The surface this binder covers is a patch of short helices and a threonine-rich loop on a gammaproteobacterial protein with a lysozyme inhibitor LprI-like N-terminal domain. Every structure here is generated by a model, and every effect on binding is predicted from those structures rather than measured.

Target sequence: MLLLKGQKPGELNVSRWLSLSLLCVGLSPLAAQAASYDCTQATTPAEIAVCANPGLNQLDEELAVLYRSLLNSLPSRQADRMQQDQRSWLKARNSCGAEVRCLKARYEERIARLNEY

Starting binder, a 93-residue minibinder: DSSVKQLDFEKDKNNNEYFLFEYTKDGKKYLLGLIVYEKKPAFIFFDENGELLFRLDKDGKKEKSEDEEKIISFIKDILKLENLDIDIDKYVQ

Folding the sequences together gives this model.
Amino acid sequence: MLLLKGQKPGELNVSRWLSLSLLCVGLSPLAAQAASYDCTQATTPAEIAVCANPGLNQLDEELAVLYRSLLNSLPSRQADRMQQDQRSWLKARNSCGAEVRCLKARYEERIARLNEY
Amino acid sequence: DSSVKQLDFEKDKNNNEYFLFEYTKDGKKYLLGLIVYEKKPAFIFFDENGELLFRLDKDGKKEKSEDEEKIISFIKDILKLENLDIDIDKYVQ
């Protein structure tokens, strides 16, 4: 396992791929969070897996940004339907457990559906 | 008769660390979420069906489990096998 010697608890090691994201911006700390929920309060295997997997973290952030943008721009009736669909989608995502391929598929499917609005 | 596999690890910008382990004991599989923030561990332990068996948050608050002592022994085994220097007994009272 590669993680035995190259990974040290307590050391921030995000510079591997994120050194390029220095652009910015008055980045809001909340907007920079990897998950759409507080990972320290995760209660399901799916939620833990999303917090611990960088690719899933990125998909969750993408979905959250898109969802929030639509929530702010859609007429009431469409926004209500989208929120209802989001609740159903969360149940489907949690049914994946910690299986990364299942979770990735759920996120990609939902992002595609949200882009159809 | 026991083994552990680190499924994932991530560190966020606040130095919180998120580990996900798969633990196999006597042919049964479990999942451990280990979250370390500001050097305080939180433990979330599930069976293979995603049923919560044990949770200990960073403030020491427990969600009681039917077989807590056995589950703590599994968590200790995981920590030992992964060479993580965390003494869970320090946080369970």
């Amino acid at each position: 396992m590669l993680l035995l010697k190259g990974q040290k608890p307590g050391e921030l090691n995000v510079s591997r791929w994120l050194s390029l994201s220095l652009l910015c911006v008055g980045l809001s700390p909340l907007a920079a969070q990897a998950a759409s929920y507080d990972c320290t309060q995760a209660t399901t295997p799916a939620e833990i897996a999303v917090c611990a997997n960088p690719g899933l973290n990125q998909l969750d952030e993408e979905l959250a940004v898109l969802y929030r943008s639509l929530l702010n721009s859609l007429p009431s009736r469409q926004a209500d339907r989208m929120q209802q669909d989001q609740r159903s989608w969360l149940k489907a995502r949690n049914s994946c457990g910690a299986e990364v391929r299942c979770l990735k598929a759920r996120y990609e499917e939902r992002i595609a559906r949200l882009n159809e609005y | 008769d026991s083994s552990v596999k680190q499924l994932d690890f991530e560190k966020d910008k606040n130095n919180n660390e998120y580990f996900l382990f798969e633990y196999t004991k006597d042919g049964k599989k479990y999942l451990l979420g280990l979250i370390v923030y500001e050097k305080k561990p939180a433990f979330i332990f599930f069976d293979e069906n995603g049923e919560l068996l044990f949770r200990l948050d960073k403030d020491g608050k427990k969600e009681k489990s039917e077989d807590e002592e056995k589950i703590i022994s599994f968590i200790k085994d995981i920590l030992k096998l992964e060479n993580l220097d965390i003494d869970i007994d320090k946080y369970v009272q």

The binder lays a sheet across the target's Cys39 to Pro54 stretch. Each mutant is made from, and compared with, the best design so far, called the working design.

Do tyrosine in place of Glu17 and alanine in place of Ile35 reduce the binder's predicted affinity?

Result: Yes, sharply. The mutant has no reliable docked arrangement. Binder Glu17 has no steady target contact, while Ile35 rests on target Thr40. Trimming it may leave a gap, but the two substitutions cannot be judged separately.

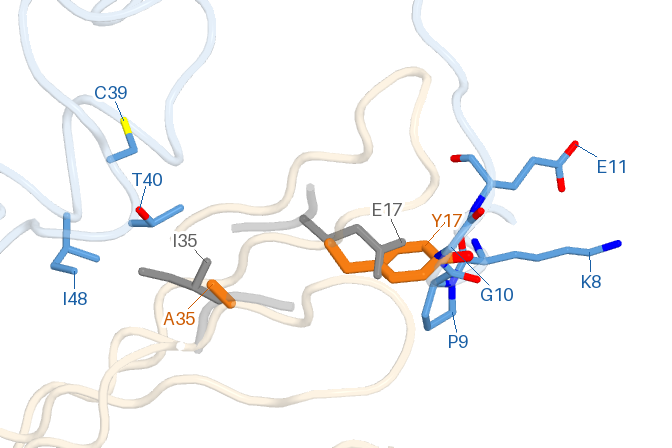
Tyrosine at binder position 17 and alanine at 35 near target Cys39, Thr40 and Ile48, with old side chains gray, new ones orange and target residues blue. Throughout, dashed lines are the polar contacts of just the one model drawn; the text follows the consensus of the predictions, so the two can differ.

With methionine in place of Phe19 and lysine in place of Ser73, is the binder predicted to be worse?

Result: No, it is far better, and becomes the working design. Binder Phe19, on the second strand, grazes target Ile48; methionine also brushes Ala52, and the pose shifts. Helix position 73 stays out of steady contact. A flexible side chain might let the sheet settle, but such light contacts hardly explain the gain, and either substitution could be responsible.

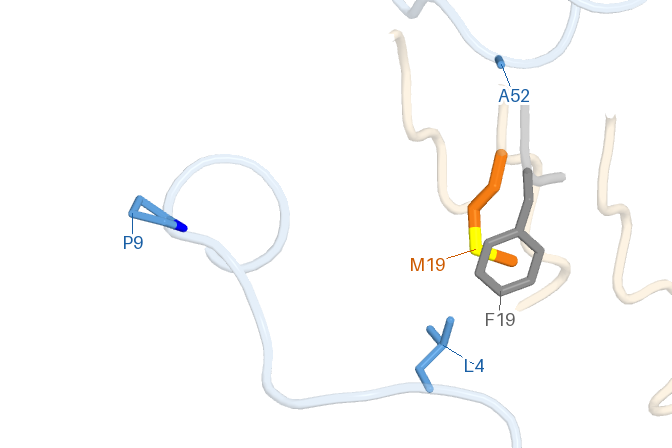
Methionine at binder position 19, with target Leu4, Pro9 and Ala52.

How does a mutant with proline in place of Val36 compare?

Result: It is predicted to bind far more weakly. Binder Val36 has no steady hold on the target, yet the mutant cannot be placed with confidence. Proline lacks a backbone NH and suits strands poorly, so it probably distorts the third strand.

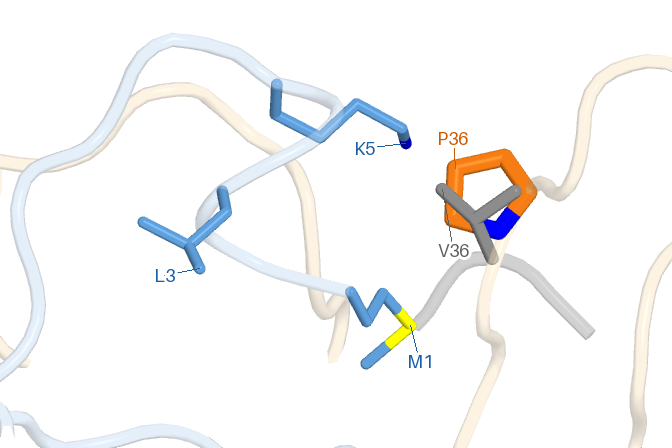
Proline at binder position 36, with target Met1, Leu3 and Lys5.

Do valine in place of Ile44 and lysine in place of Glu82 make the binder less sticky?

Result: Yes, less sticky in the prediction. Valine on the fourth strand still meets target Ile48, and binder Arg55 gains contact with target Thr43. One carbon fewer may loosen the hydrophobic fit, though the charge reversal at 82, on the helix and out of steady contact, could also matter.

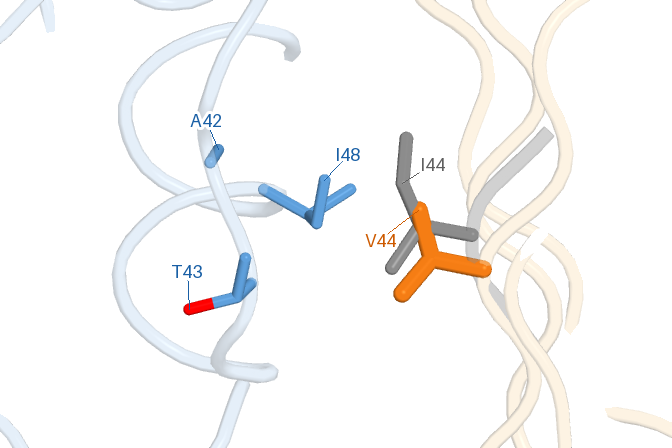
Valine at binder position 44, with target Ala42, Thr43 and Ile48.

Should we worry about glutamate in place of Lys11 with phenylalanine in place of Tyr18?

Result: Yes, binding is predicted to worsen greatly. No trustworthy pose emerges. Binder Tyr18 lies against target Ala34, Cys39, Cys51 and Ala52, whereas Lys11 has no steady partner. Losing the hydroxyl may matter, though it has no identified hydrogen bond to the target; so may reversing the charge on the first strand.

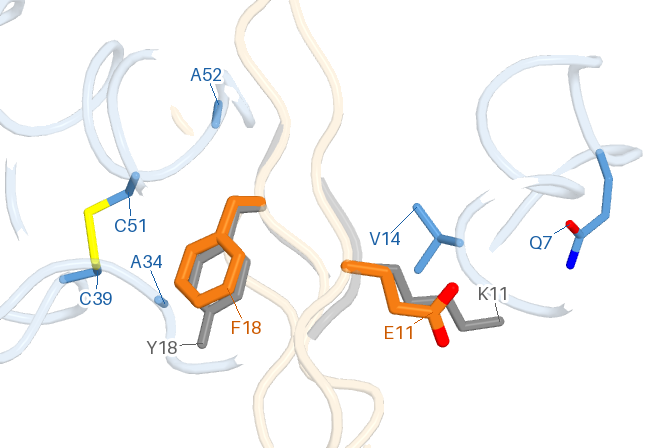
Glutamate at binder position 11 and phenylalanine at 18, with target Ala34, Cys39, Cys51 and Ala52.

With threonine in place of Glu82 and tyrosine in place of Asp85, is the complex more or less stable?

Result: Much less stable, by prediction. Neither original residue steadily touches the target, so contacts do not explain why the pose becomes uncertain. Removing two acidic side chains from the binder's helix and following loop may unsettle its fold.

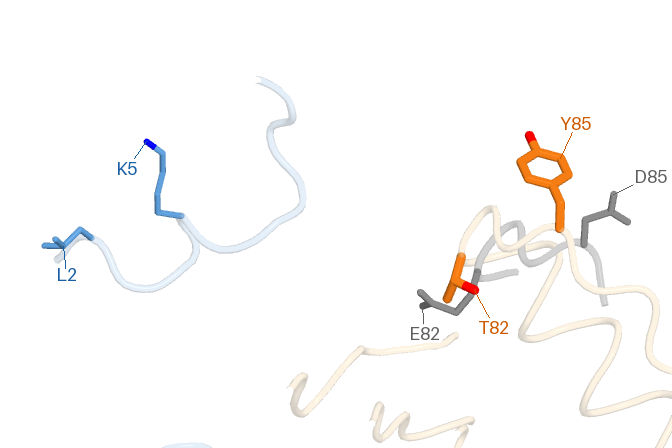
Threonine at binder position 82 and tyrosine at 85, with target Leu2 and Lys5.

Do alanine in place of Val36 and glycine in place of Ile86 lower affinity?

Result: Yes, predicted affinity falls steeply. Again neither binder residue has a steady target contact, and no convincing pose remains. Both substitutions remove hydrophobic bulk that may support the fold. Alanine, like proline, is also a poorer strand former than valine.

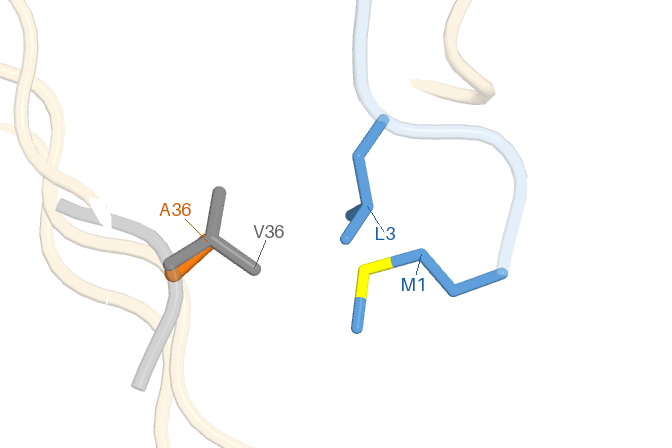
Alanine at binder position 36, with target Met1 and Leu3.

Is a mutant with asparagine in place of Glu10 worse at binding?

Result: No, it is predicted to be better, and is carried forward. Binder Glu10, on the first strand, lies against target Ala52 and Pro54 and makes a backbone hydrogen bond with Ala52. Asparagine keeps these and, in a shifted pose, adds a hydrogen bond to the backbone of target Cys51. Its short amide can donate to a carbonyl, as a carboxylate cannot, which plausibly explains the gain.

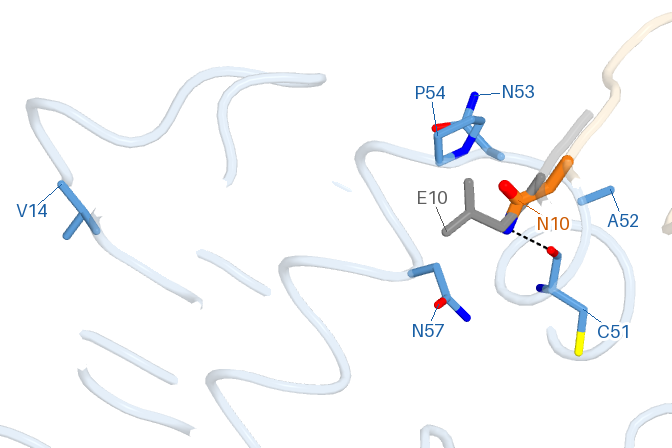
Asparagine at binder position 10, with target Cys51, Ala52, Asn53 and Pro54.

How does the binder fare with asparagine in place of Asp8 and phenylalanine in place of Leu52?

Result: Its modelled binding is far weaker. Binder Asn8 preserves aspartate's contacts with target Ala52 and Asn53, including the hydrogen bond to Asn53. Phenylalanine, however, loses the loop leucine's contact with target Thr43. The pose moves: binder Tyr37 reaches target Thr40, but binder Ile35, Ala42 and Asp57 let go of target Cys39, Thr40 and Gln41, respectively. The bulky ring is the likelier cause, though it is not tested alone.

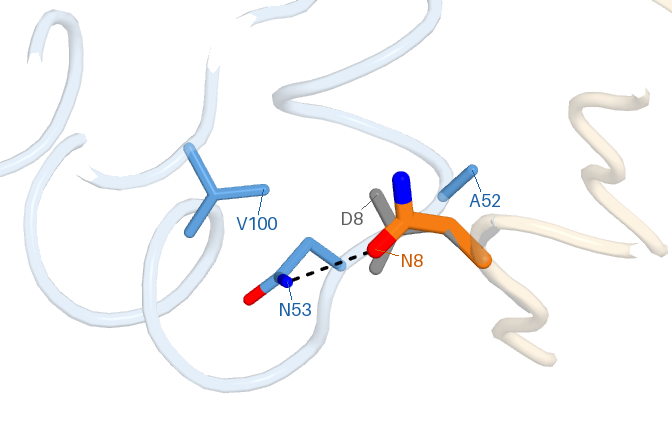
Asparagine at binder position 8, with target Ala52, Asn53 and Val100.

Is the binder less sticky with valine in place of Phe46 and lysine in place of Arg55?

Result: Yes, much less so in the model. The mutant finds no dependable pose. Binder Phe46 spans target Thr43, Thr44, Pro45 and Ile48, while Arg55 hydrogen-bonds to the backbone of target Gln41 and Ala42. Valine covers less surface than a ring, and lysine keeps the charge without arginine's broad array of donors. Either loss could be decisive.

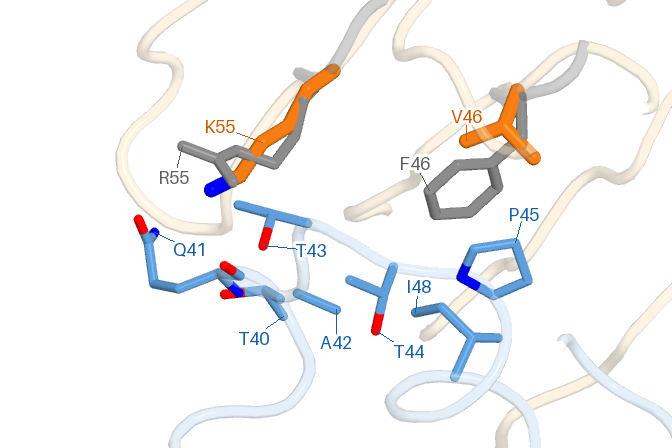
Valine at binder position 46 and lysine at 55, with the target's Thr40 to Pro45 stretch and Ile48.

Is there cause for concern in aspartate in place of Gly33 with phenylalanine in place of Ile35?

Result: Yes, predicted binding is far worse. On the third strand, glycine only skims target Ile48, whereas aspartate presses a charge against it. Phenylalanine keeps isoleucine's contacts with target Cys39 and Thr40 and adds Ile48 and Ala52. The shifted binder gains contacts around target Asp38 and Thr40, but its Asp8 stops resting on target Ala52 and Asn53, and its Phe9 loses a backbone hydrogen bond to Ala52. Added bulk seems to pry the first strand away.

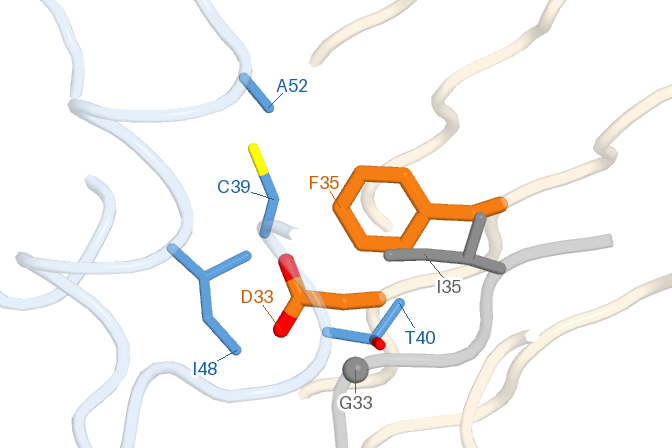
Aspartate at binder position 33 and phenylalanine at 35, with target Cys39, Thr40, Ile48 and Ala52.

Does histidine in place of Asp8 make the complex more or less stable?

Result: About equally stable, as computed, so aspartate stays. Despite a shifted pose, histidine still touches target Ala52 and Asn53 and hydrogen-bonds to Asn53. A negative charge appears unnecessary here, which strengthens the suspicion against the earlier phenylalanine at binder position 52.

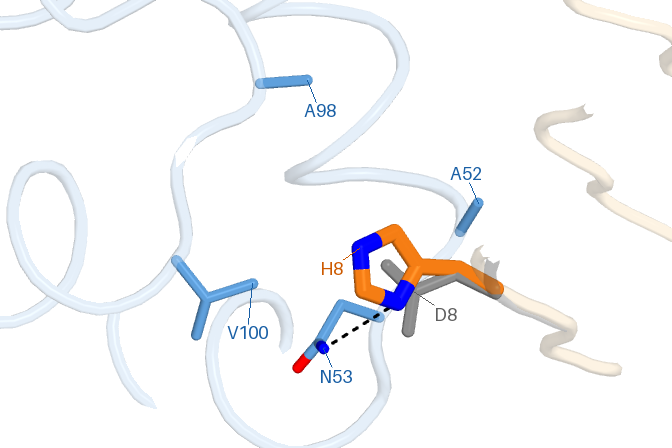
Histidine at binder position 8, with target Ala52, Asn53, Ala98 and Val100.

Does isoleucine in place of Ser2 reduce affinity?

Result: No, predicted affinity is about the same, and serine stays. Neither side chain at this end of the first strand steadily engages the target. As the pose shifts, binder Tyr18 gains target Ala34 and binder Asp57 loses its hydrogen bond to target Gln41, with little net effect.

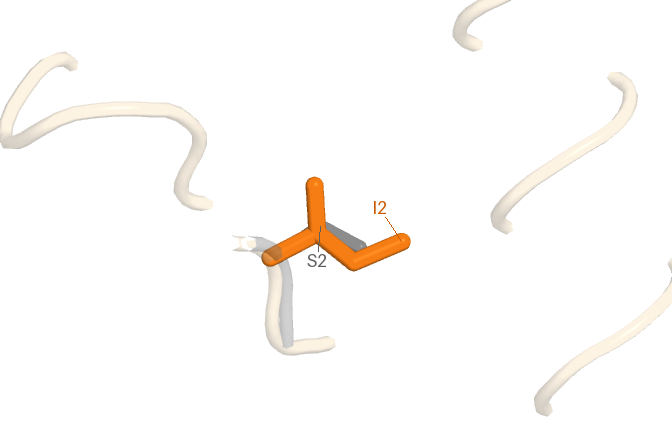
Isoleucine at binder position 2, with no target residue close enough to draw.

With serine in place of Asn10 and glutamate in place of Ala42, is the binder worse?

Result: Yes, it is predicted to be far worse. Its placement becomes uncertain. Serine may be too short to reproduce asparagine's bond to the backbone of target Cys51, and glutamate brings a charge where binder Ala42 nestles against target Thr40. Their shares of the loss are unknown.

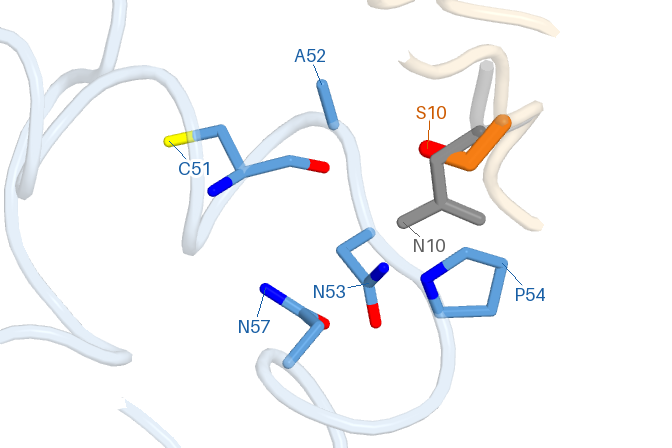
Serine at binder position 10, with target Cys51, Ala52, Asn53 and Pro54.

How does binding compare with isoleucine in place of Ala42 and isoleucine in place of Leu53?

Result: It is predicted to be tighter, and this mutant becomes the working design. Binder Ile42, on the fourth strand, keeps alanine's contact with target Thr40; position 53, on the fifth, remains without a steady one. In the shifted pose, binder Tyr37 gains Thr40, Ile35 leaves target Cys39 and Thr40, and Asp57 loses its bond to target Gln41. A larger nonpolar group may suit threonine's methyl, and isoleucine favors strands, so both substitutions could contribute.

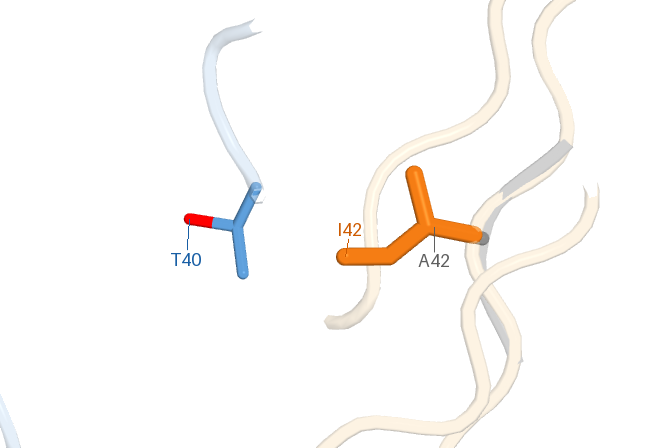
Isoleucine at binder position 42, with target Thr40.

Do aspartate in place of Gly33 and methionine in place of Tyr37 make the binder less sticky?

Result: Yes, far less sticky by prediction. The pose shifts, with methionine retaining tyrosine's contact with target Thr40 and aspartate again pushing against target Ile48. Both mutants carrying this aspartate fare badly, suggesting a cost for crowding a hydrophobic side chain with a charge, although it is never tested alone.

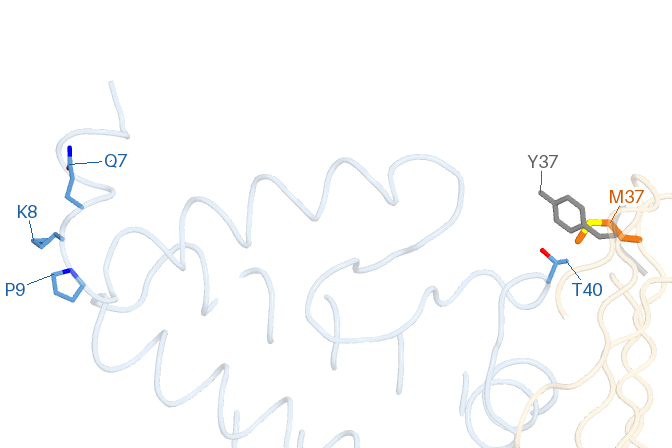
Methionine at binder position 37, with target Gln7, Lys8, Pro9 and Thr40.

The best design overall carries Asn10, Met19, Ile42, Ile53 and Lys73. It has a confidently modelled interface and is predicted to bind far better than the starting binder.

Final sequence: DSSVKQLDFNKDKNNNEYMLFEYTKDGKKYLLGLIVYEKKPIFIFFDENGELIFRLDKDGKKEKSEDEEKIIKFIKDILKLENLDIDIDKYVQ

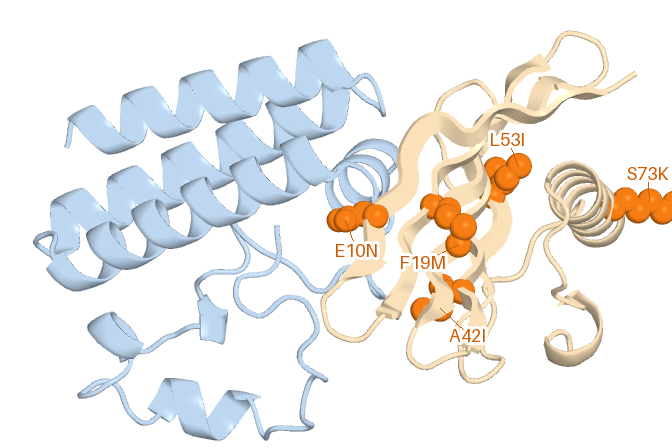
The final complex, with the target pale blue, the binder pale orange and side chains that differ from the start as orange spheres.

What, then, does this target want? The predictions favor a first strand that hydrogen-bonds to the target's Cys51 to Asn53 segment: backbone bonds from binder positions 9 and 10 to Ala52, asparagine at 10 for Cys51, and aspartate or histidine at 8 for Asn53. Beside it, binder Tyr18 covers target Cys39, Cys51 and Ala52.

Over target Thr43 to Ala49, the favored surface is nonpolar: binder Leu20, Leu31, Ile44, Phe46 and Leu52. Binder Tyr37 and Ile42 meet target Thr40, while Arg55 bonds to the backbone of target Thr40 and Ala42.

With the caution that most substitutions come in pairs, the predictions argue against negative charge at binder positions 33 and 42, large rings at 35 and 52, and smaller side chains at 35, 44 and 46. They also disfavor proline within the third strand and the trimming of hydrophobic residues such as Val36 and Ile86, which may support the interface from behind.